Client: The target is the bacterial ribosomal subunit interface protein: MQIIIKGLKGFNVYKETESYILKKFQKFEKMVKEPAILELTLAHTHASKQTIDKVIHLTFTMPGLKKSEHLEEISIHFEESVDLLQERFENFLRRSKEKRIESARHPKKYYTAKRLEEEAGEI

The starting minibinder is: SEFEYRQARLEVQRLMEARGYKRLSAREITRARERQGDRLIPKFRRVAAGLRAGTLTEADVRRIIAQ

The two are predicted to dock like this:
């Protein structure tokens, strides 16, 4: 899996933050189909006049996804935004795997055959 | 909405840090949202009000959010 970490409009991403992201997302390398691309874009936002919020936008693509996945989290610290994104991304990957397994076990022709049996009054 | 949820959560986390309390973890937040859904939004707002008023301890906040 290719992991891309960048700042929005040239925002400088600290090495400590970059290392934390790589550490927290490294475990997903075995859960994706190649070629897979995970992109995290870090930004500051001024939601109020005295506070700076830490926003991370996550974009993910791999073979078998119809659409890229987009997640966004905001917190007072980048590490918290990373932790929240890790939880959501893990849940996304689990749900995607469960859908693939279910589709492989229940092809449309099996469903159609079962329905025809029910219409014949064998329920 | 997702925007309302994130704003309410963010307000609580700011108030927790301002009082020197340990912020709610990503695991605590994720579990609470899975169990409570949109009911968590007004709960965060009530917790924020209690923190501003100084009527809630750190333990009170964690108990309320976990329910």
């Amino acid at each position: 899996m290719q992991i891309i970490i960048k700042g929005l409009k040239g925002f400088n991403v600290y090495k400590e933050t970059e290392s934390y992201i790589l550490k927290k997302f490294q475990k997903f390398e075995k859960m994706v189909k190649e070629p897979a691309i995970l992109e995290l874009t870090l930004a500051h936002t001024h939601a109020s006049k005295q506070t700076i919020d830490k926003v991370i936008h996550l974009t993910f693509t791999m073979p078998g996804l119809k659409k890229s996945e987009h997640l966004e989290e905001i917190s007072i610290h980048f590490e918290e935004s990373v932790d929240l994104l890790q939880e959501r991304f893990e849940n996304f990957l689990r749900r995607s795997k469960e859908k693939r397994i279910e589709s492989a076990r229940h092809p449309k022709k099996y469903y159609t055959a079962k329905r025809l049996e029910e219409e014949a009054g064998e329920i | 909405s997702e925007f309302e949820y994130r704003q309410a959560r963010l307000e609580v986390q700011r108030l927790m840090e301002a009082r020197g309390y340990k912020r709610l973890s990503a695991r605590e937040i994720t579990r609470a949202r899975e169990r409570q859904g949109d009911r968590l939004i007004p709960k965060f707002r009530r917790v924020a009000a209690g923190l501003r008023a100084g009527t809630l301890t750190e333990a009170d906040v964690r108990r309320i959010i976990a329910q």

Consultant: Every structure and binding effect discussed here is computed, not measured.

Client: In binder helix 1, R9 forms a salt bridge with target E73 and a hydrogen bond to the I74 backbone. In helix 2, A26 rests against target D83 and L84. Is R9->Y/A26->Y predicted to be neutral for binding?

Consultant: No, it's highly detrimental, and the binder cannot be placed reliably. Lost charge at 9 or added bulk at 26 could be responsible.

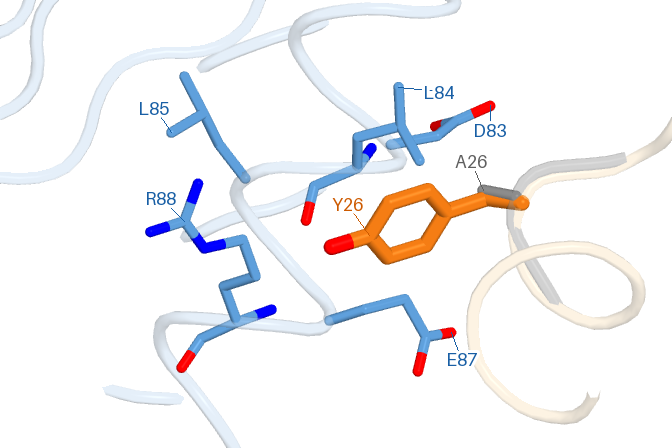
A26->Y on the earlier pose near target D83 and L84, with the old side chain gray, the new one orange and target residues blue. These views use one predicted model apiece and draw its polar contacts as dashes; the discussion ignores those that don't recur across predictions.

Client: Up, down or flat: how does R9->M alone, at that E73 contact, affect predicted binding?

Consultant: Sharply down, with no dependable pose. Methionine is long and flexible too, but likely cannot replace arginine's charge and hydrogen bonding.

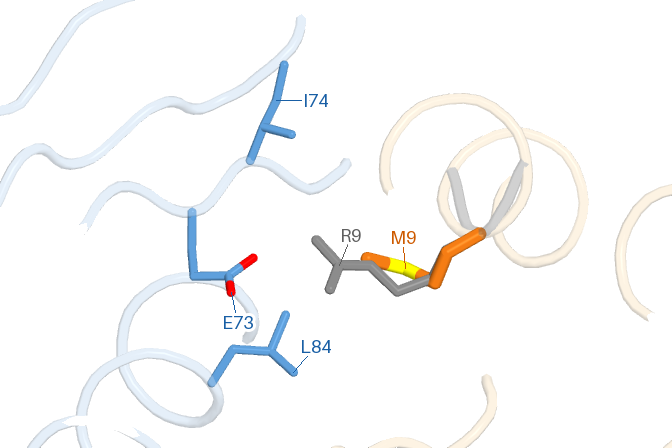
R9->M on the earlier pose, with target E73, I74 and L84.

Client: Q13 in binder helix 1 hydrogen-bonds to target E80. Say we engineer Q13->N. Gain, loss or no real change?

Consultant: A large predicted loss, leaving the binding mode uncertain. The shorter amide may fail to reach E80.

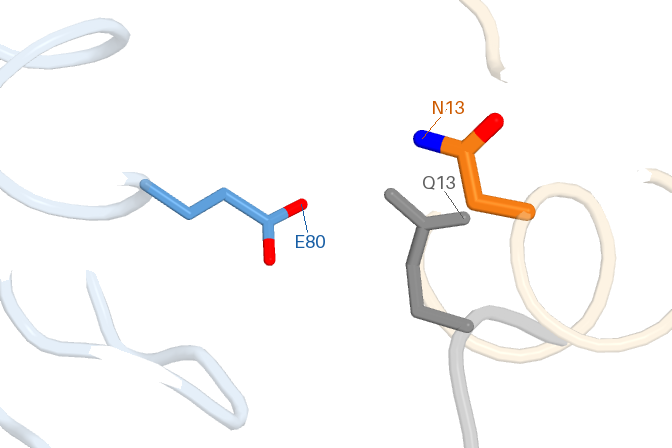
Q13->N beside target E80.

Client: Binder A26 lies on target D83 and L84, while T30, a turn along, grazes E87 and N91. Assess whether A26->N/T30->Y damages binding.

Consultant: It does; predicted binding suffers badly, and no convincing complex emerges. Either larger side chain might crowd the target helix.

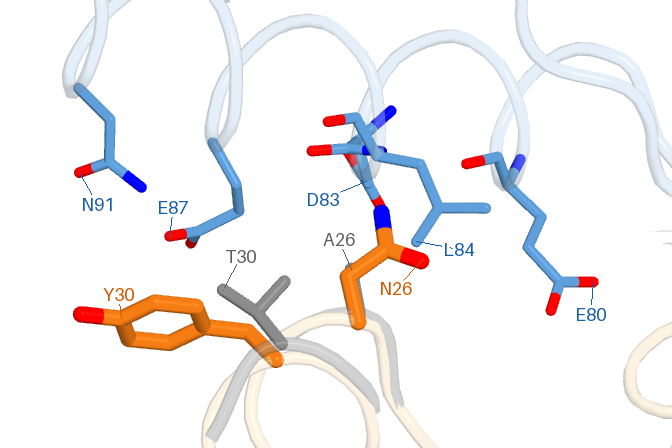
A26->N/T30->Y on the earlier pose, with target D83, L84, E87 and N91.

Client: Is A26->G, at that same D83 and L84 contact, expected to be neutral?

Consultant: No, it's very detrimental, with no trustworthy pose. Smallness alone isn't enough: alanine's methyl probably supplies packing, and glycine may also loosen the helix.

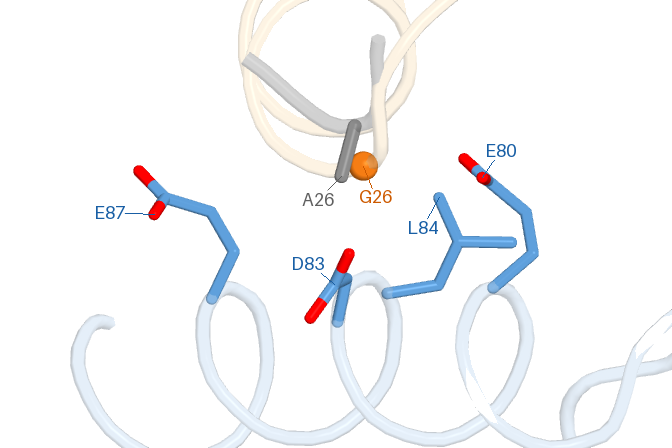
A26->G near target D83 and L84.

Client: E17 in binder helix 1 touches target I76 and hydrogen-bonds to H77, and loop residue L24 brushes E80. Is E17->L/L24->M up, down or flat?

Consultant: Down, in the prediction. Neither new residue holds a consistent target contact. Binder E34 gains a salt bridge to target R95, but binder L10 and R14 lose packing on I74 and T51. Losing the H77 hydrogen bond may contribute.

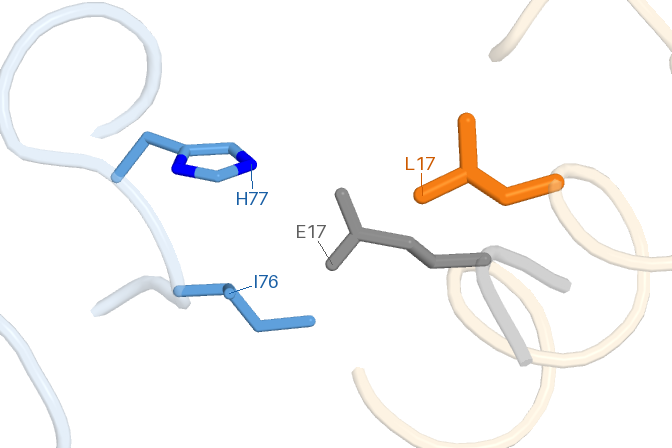
E17->L with target I76 and H77.

Client: Like E17, binder loop residue R23 contacts target I76 and H77, and it also pairs with E80. Suppose we make E17->I/R23->F. Gain, loss or no real change?

Consultant: A predicted loss, without a reliable pose. Hydrophobic side chains cannot keep the polar bonds to H77 and E80, though either mutation could be the cause.

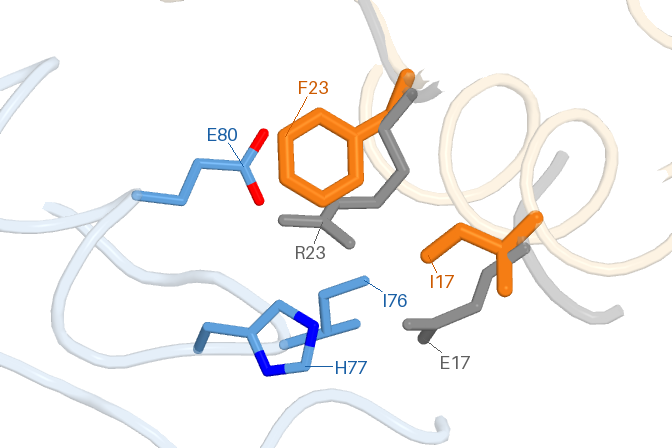
E17->I/R23->F with target I76, H77 and E80.

Client: E34 in binder helix 2 only skims target N91. Assess whether E34->L damages binding.

Consultant: It does; modelled binding suffers greatly, and the placement becomes unclear. So faint a contact hardly explains that, though leucine also rules out pairing with nearby target R95.

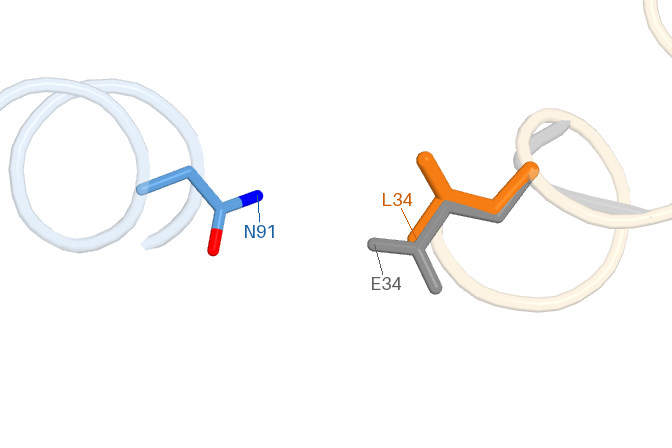
E34->L on the earlier pose beside target N91.

Client: Binder R9 pairs with target E73, and R27 in helix 2 with E87. Is R9->D/R27->E neutral?

Consultant: No, it's predicted to be strongly detrimental, with no credible pose. Both mutations put an acid opposite an acid, so repulsion is plausible.

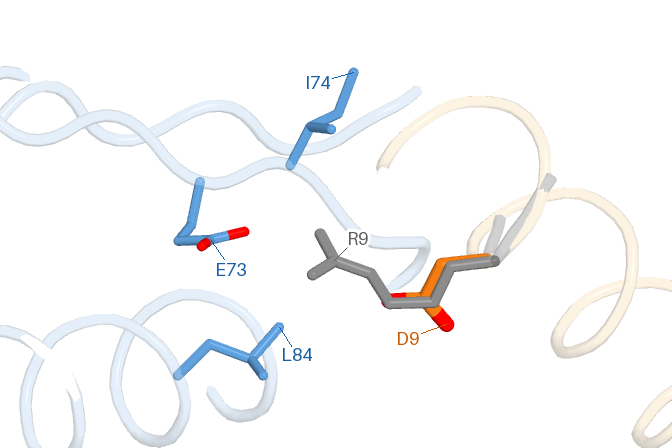
R9->D on the earlier pose, with target E73, I74 and L84.

Client: Take binder R9, which holds target E73 and I74, and L24, at the edge of E80. Up, down or flat for R9->Y/L24->A?

Consultant: Far down in the prediction, and the complex is unresolved. L24->A isn't tested alone, but every replacement of R9 has fared poorly, suggesting its charge matters.

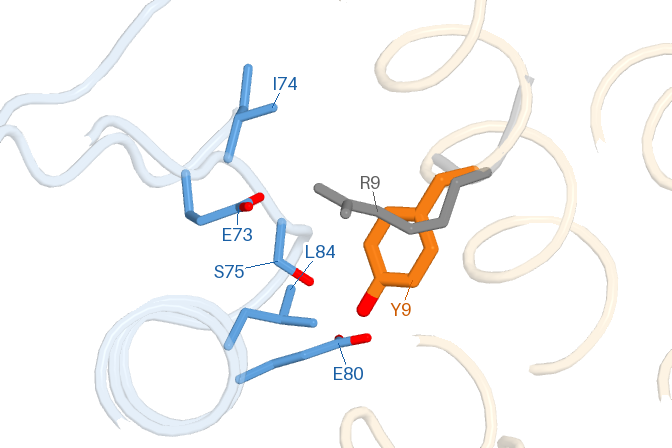
R9->Y on the earlier pose, with target E73, I74 and S75.

Client: Binder R23 contacts target I76, H77 and E80, while V47 in helix 3 has no regular partner on the target. Say we introduce R23->K/V47->I. Gain, loss or no real change?

Consultant: A predicted gain, so this variant becomes the current lead. The pose shifts: K23 only grazes E80, and I47 stays off the interface. Binder R33 and E34 gain salt bridges to target E73 and R95, while binder E2 and R6 escape like-charge neighbors. Better charge matching may explain it, though the mutations' shares are unclear.

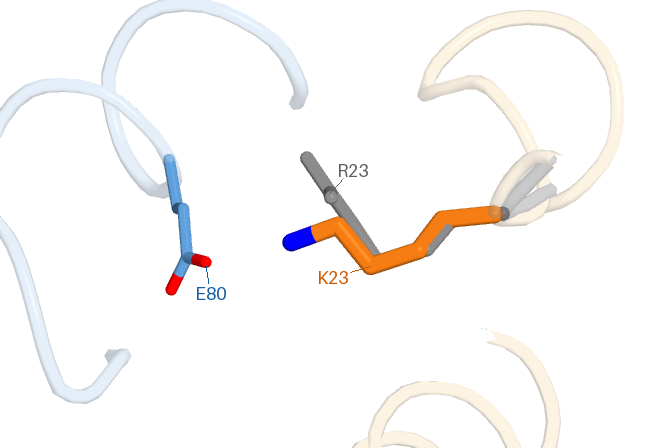
R23->K beside target E80, with the old binder laid onto the new pose.

Client: K43, also in binder helix 3, makes no lasting target contact. Assess whether K43->L damages binding.

Consultant: It doesn't; predicted binding improves greatly, and this is now the current lead. L43 is off the interface too, and binder R27 even approaches the like-charged target K27, so contacts don't explain the gain. Leucine might stabilize the binder's fold.

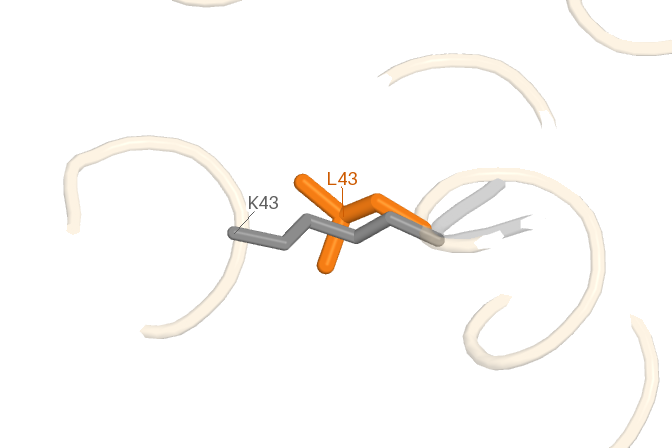
K43->L, with no target residue close enough to draw.

Client: In the current lead, binder K23 forms a salt bridge with target E80. Is reverting it, K23->R, neutral?

Consultant: No, it's predicted to be very detrimental. Arginine keeps that bridge and regains I76 and H77, but the pose shifts, and binder R9 and L10 lose target S75 and I52. Lysine seems to permit a better overall fit, despite touching less.

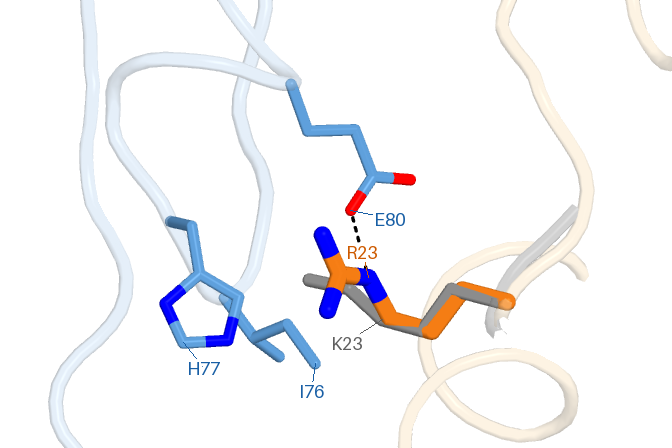
K23->R with target I76, H77 and E80, the old binder laid onto the new pose.

Client: Binder E34 now hydrogen-bonds to target N91 and pairs with R95. Does E34->Y send binding up, down or flat?

Consultant: Steeply down, as modelled. Tyrosine lies against R95 and hydrogen-bonds to it, but the salt bridge and N91 contact disappear. Together with the leucine result, this suggests the negative charge matters.

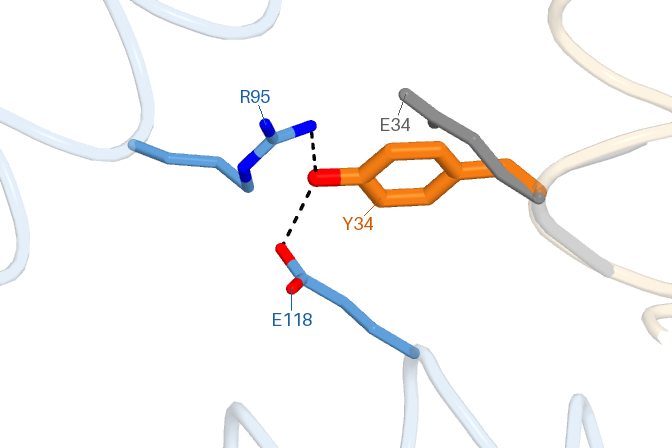
E34->Y with target R95 and E118, the old binder laid onto the new pose.

Client: Binder A26 still sits against target D83 and L84. Say we make A26->E. Gain, loss or no real change?

Consultant: A heavy predicted loss, with no well-defined pose. Glutamate likely crowds the site and repels D83. All the variants here fit a need for a small, nonpolar, helix-friendly side chain.

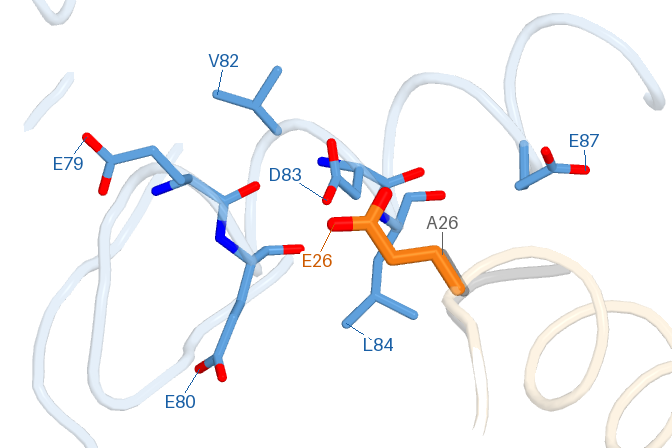
A26->E on the earlier pose, with target E80, D83, L84 and E87.

Client: L10 in binder helix 1 nestles against target I52 and I76. Assess whether L10->Q damages binding.

Consultant: It doesn't; predicted binding improves, making this the current lead. Glutamine touches the same isoleucines, so the contacts offer no clear reason. Perhaps its methylenes preserve packing while its amide tolerates water better.

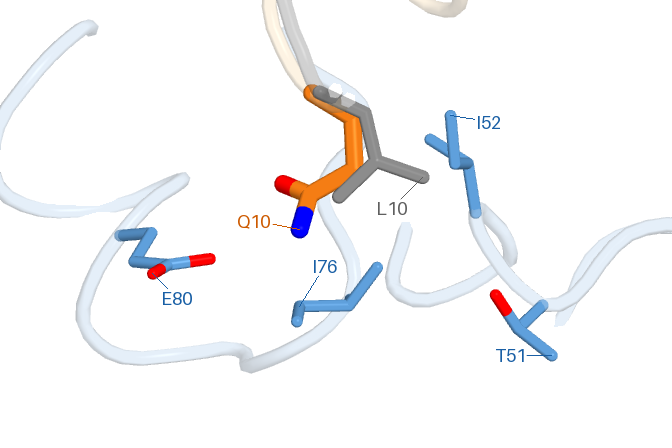
L10->Q with target I52 and I76.

Client: Nearby, binder Q7 lightly touches target Q50 and I52. Is Q7->N neutral?

Consultant: Yes, about neutral in the prediction, so the current lead stays. N7 still brushes I52, binder R9 gains contact with target L84, and binder R27 loses its bridge to E90. Position 7 seems peripheral enough to tolerate shortening.

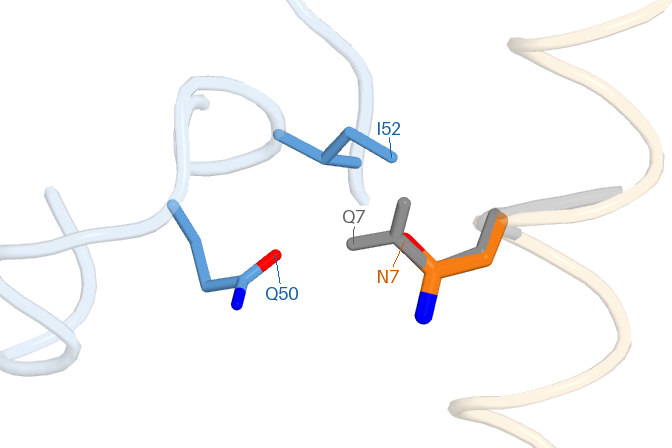
Q7->N with target Q50 and I52.

Client: R6 in binder helix 1 lies along target I52 and I74, with Q7 skimming Q50 and I52. Up, down or flat for R6->F/Q7->Y?

Consultant: Well down in predicted binding, with no reliable placement. Rigid rings may fit poorly where flexible chains lay, but neither mutation can be singled out.

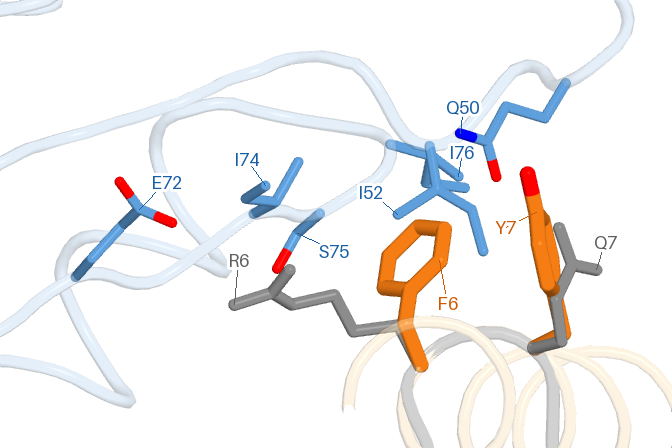
R6->F/Q7->Y on the earlier pose, with target Q50, I52 and I74.

Client: R33 in binder helix 2 pairs with target E73 but sits near the like-charged R88. Suppose we make R33->A. Gain, loss or no real change?

Consultant: A large predicted loss, and the pose becomes uncertain. The salt bridge apparently outweighs any repulsion from R88.

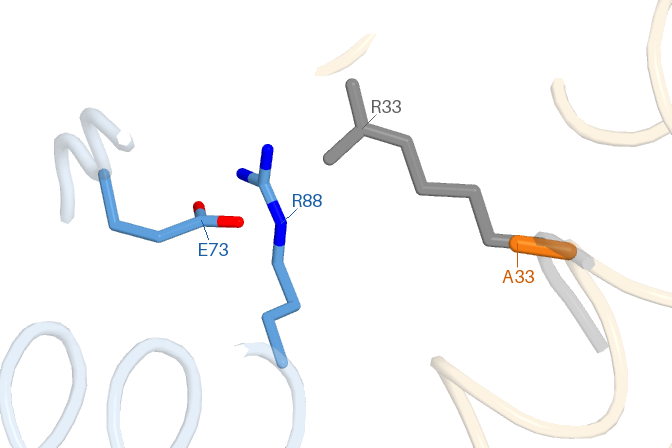
R33->A on the earlier pose, with target E73 and R88.

Client: Which design comes out best overall?

Consultant: The one carrying L10->Q/R23->K/K43->L/V47->I, with a confidently modelled interface and far better predicted binding than the start: SEFEYRQARQEVQRLMEARGYKKLSAREITRARERQGDRLIPLFRRIAAGLRAGTLTEADVRRIIAQ

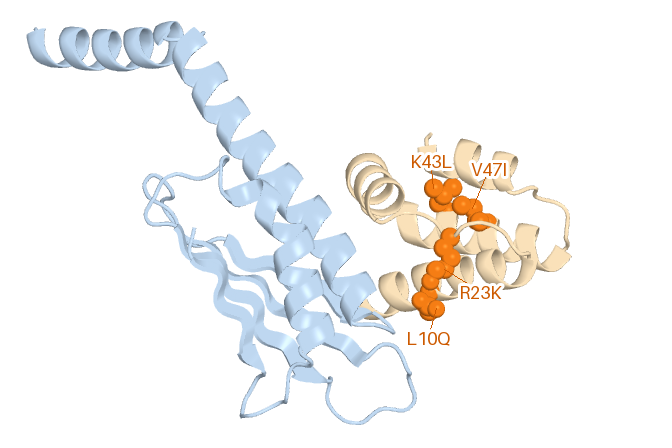
The final complex, with the target pale blue, the binder pale orange and the changed side chains as orange spheres.

Client: What does this target want from a binder?

Consultant: The predictions favor positive side chains facing its acids: binder R9 and R33 at target E73, K23 at E80, and R27 at E87 and E90. R9 also hydrogen-bonds to target I74 and S75. Charges reverse at binder E34, which meets target R95 and N91.

Packing comes from binder A26 and I29 against target L84, and from the flexible R6 and Q10 over target I52, I74 and I76. Away from the interface, the predictions favor leucine at binder position 43.

They disfavor removing the charges at binder positions 9, 33 and 34, enlarging A26 or trimming it to glycine, shortening Q13, and restoring arginine at 23. Every variant adding an aromatic ring also loses predicted binding, though most carry another mutation.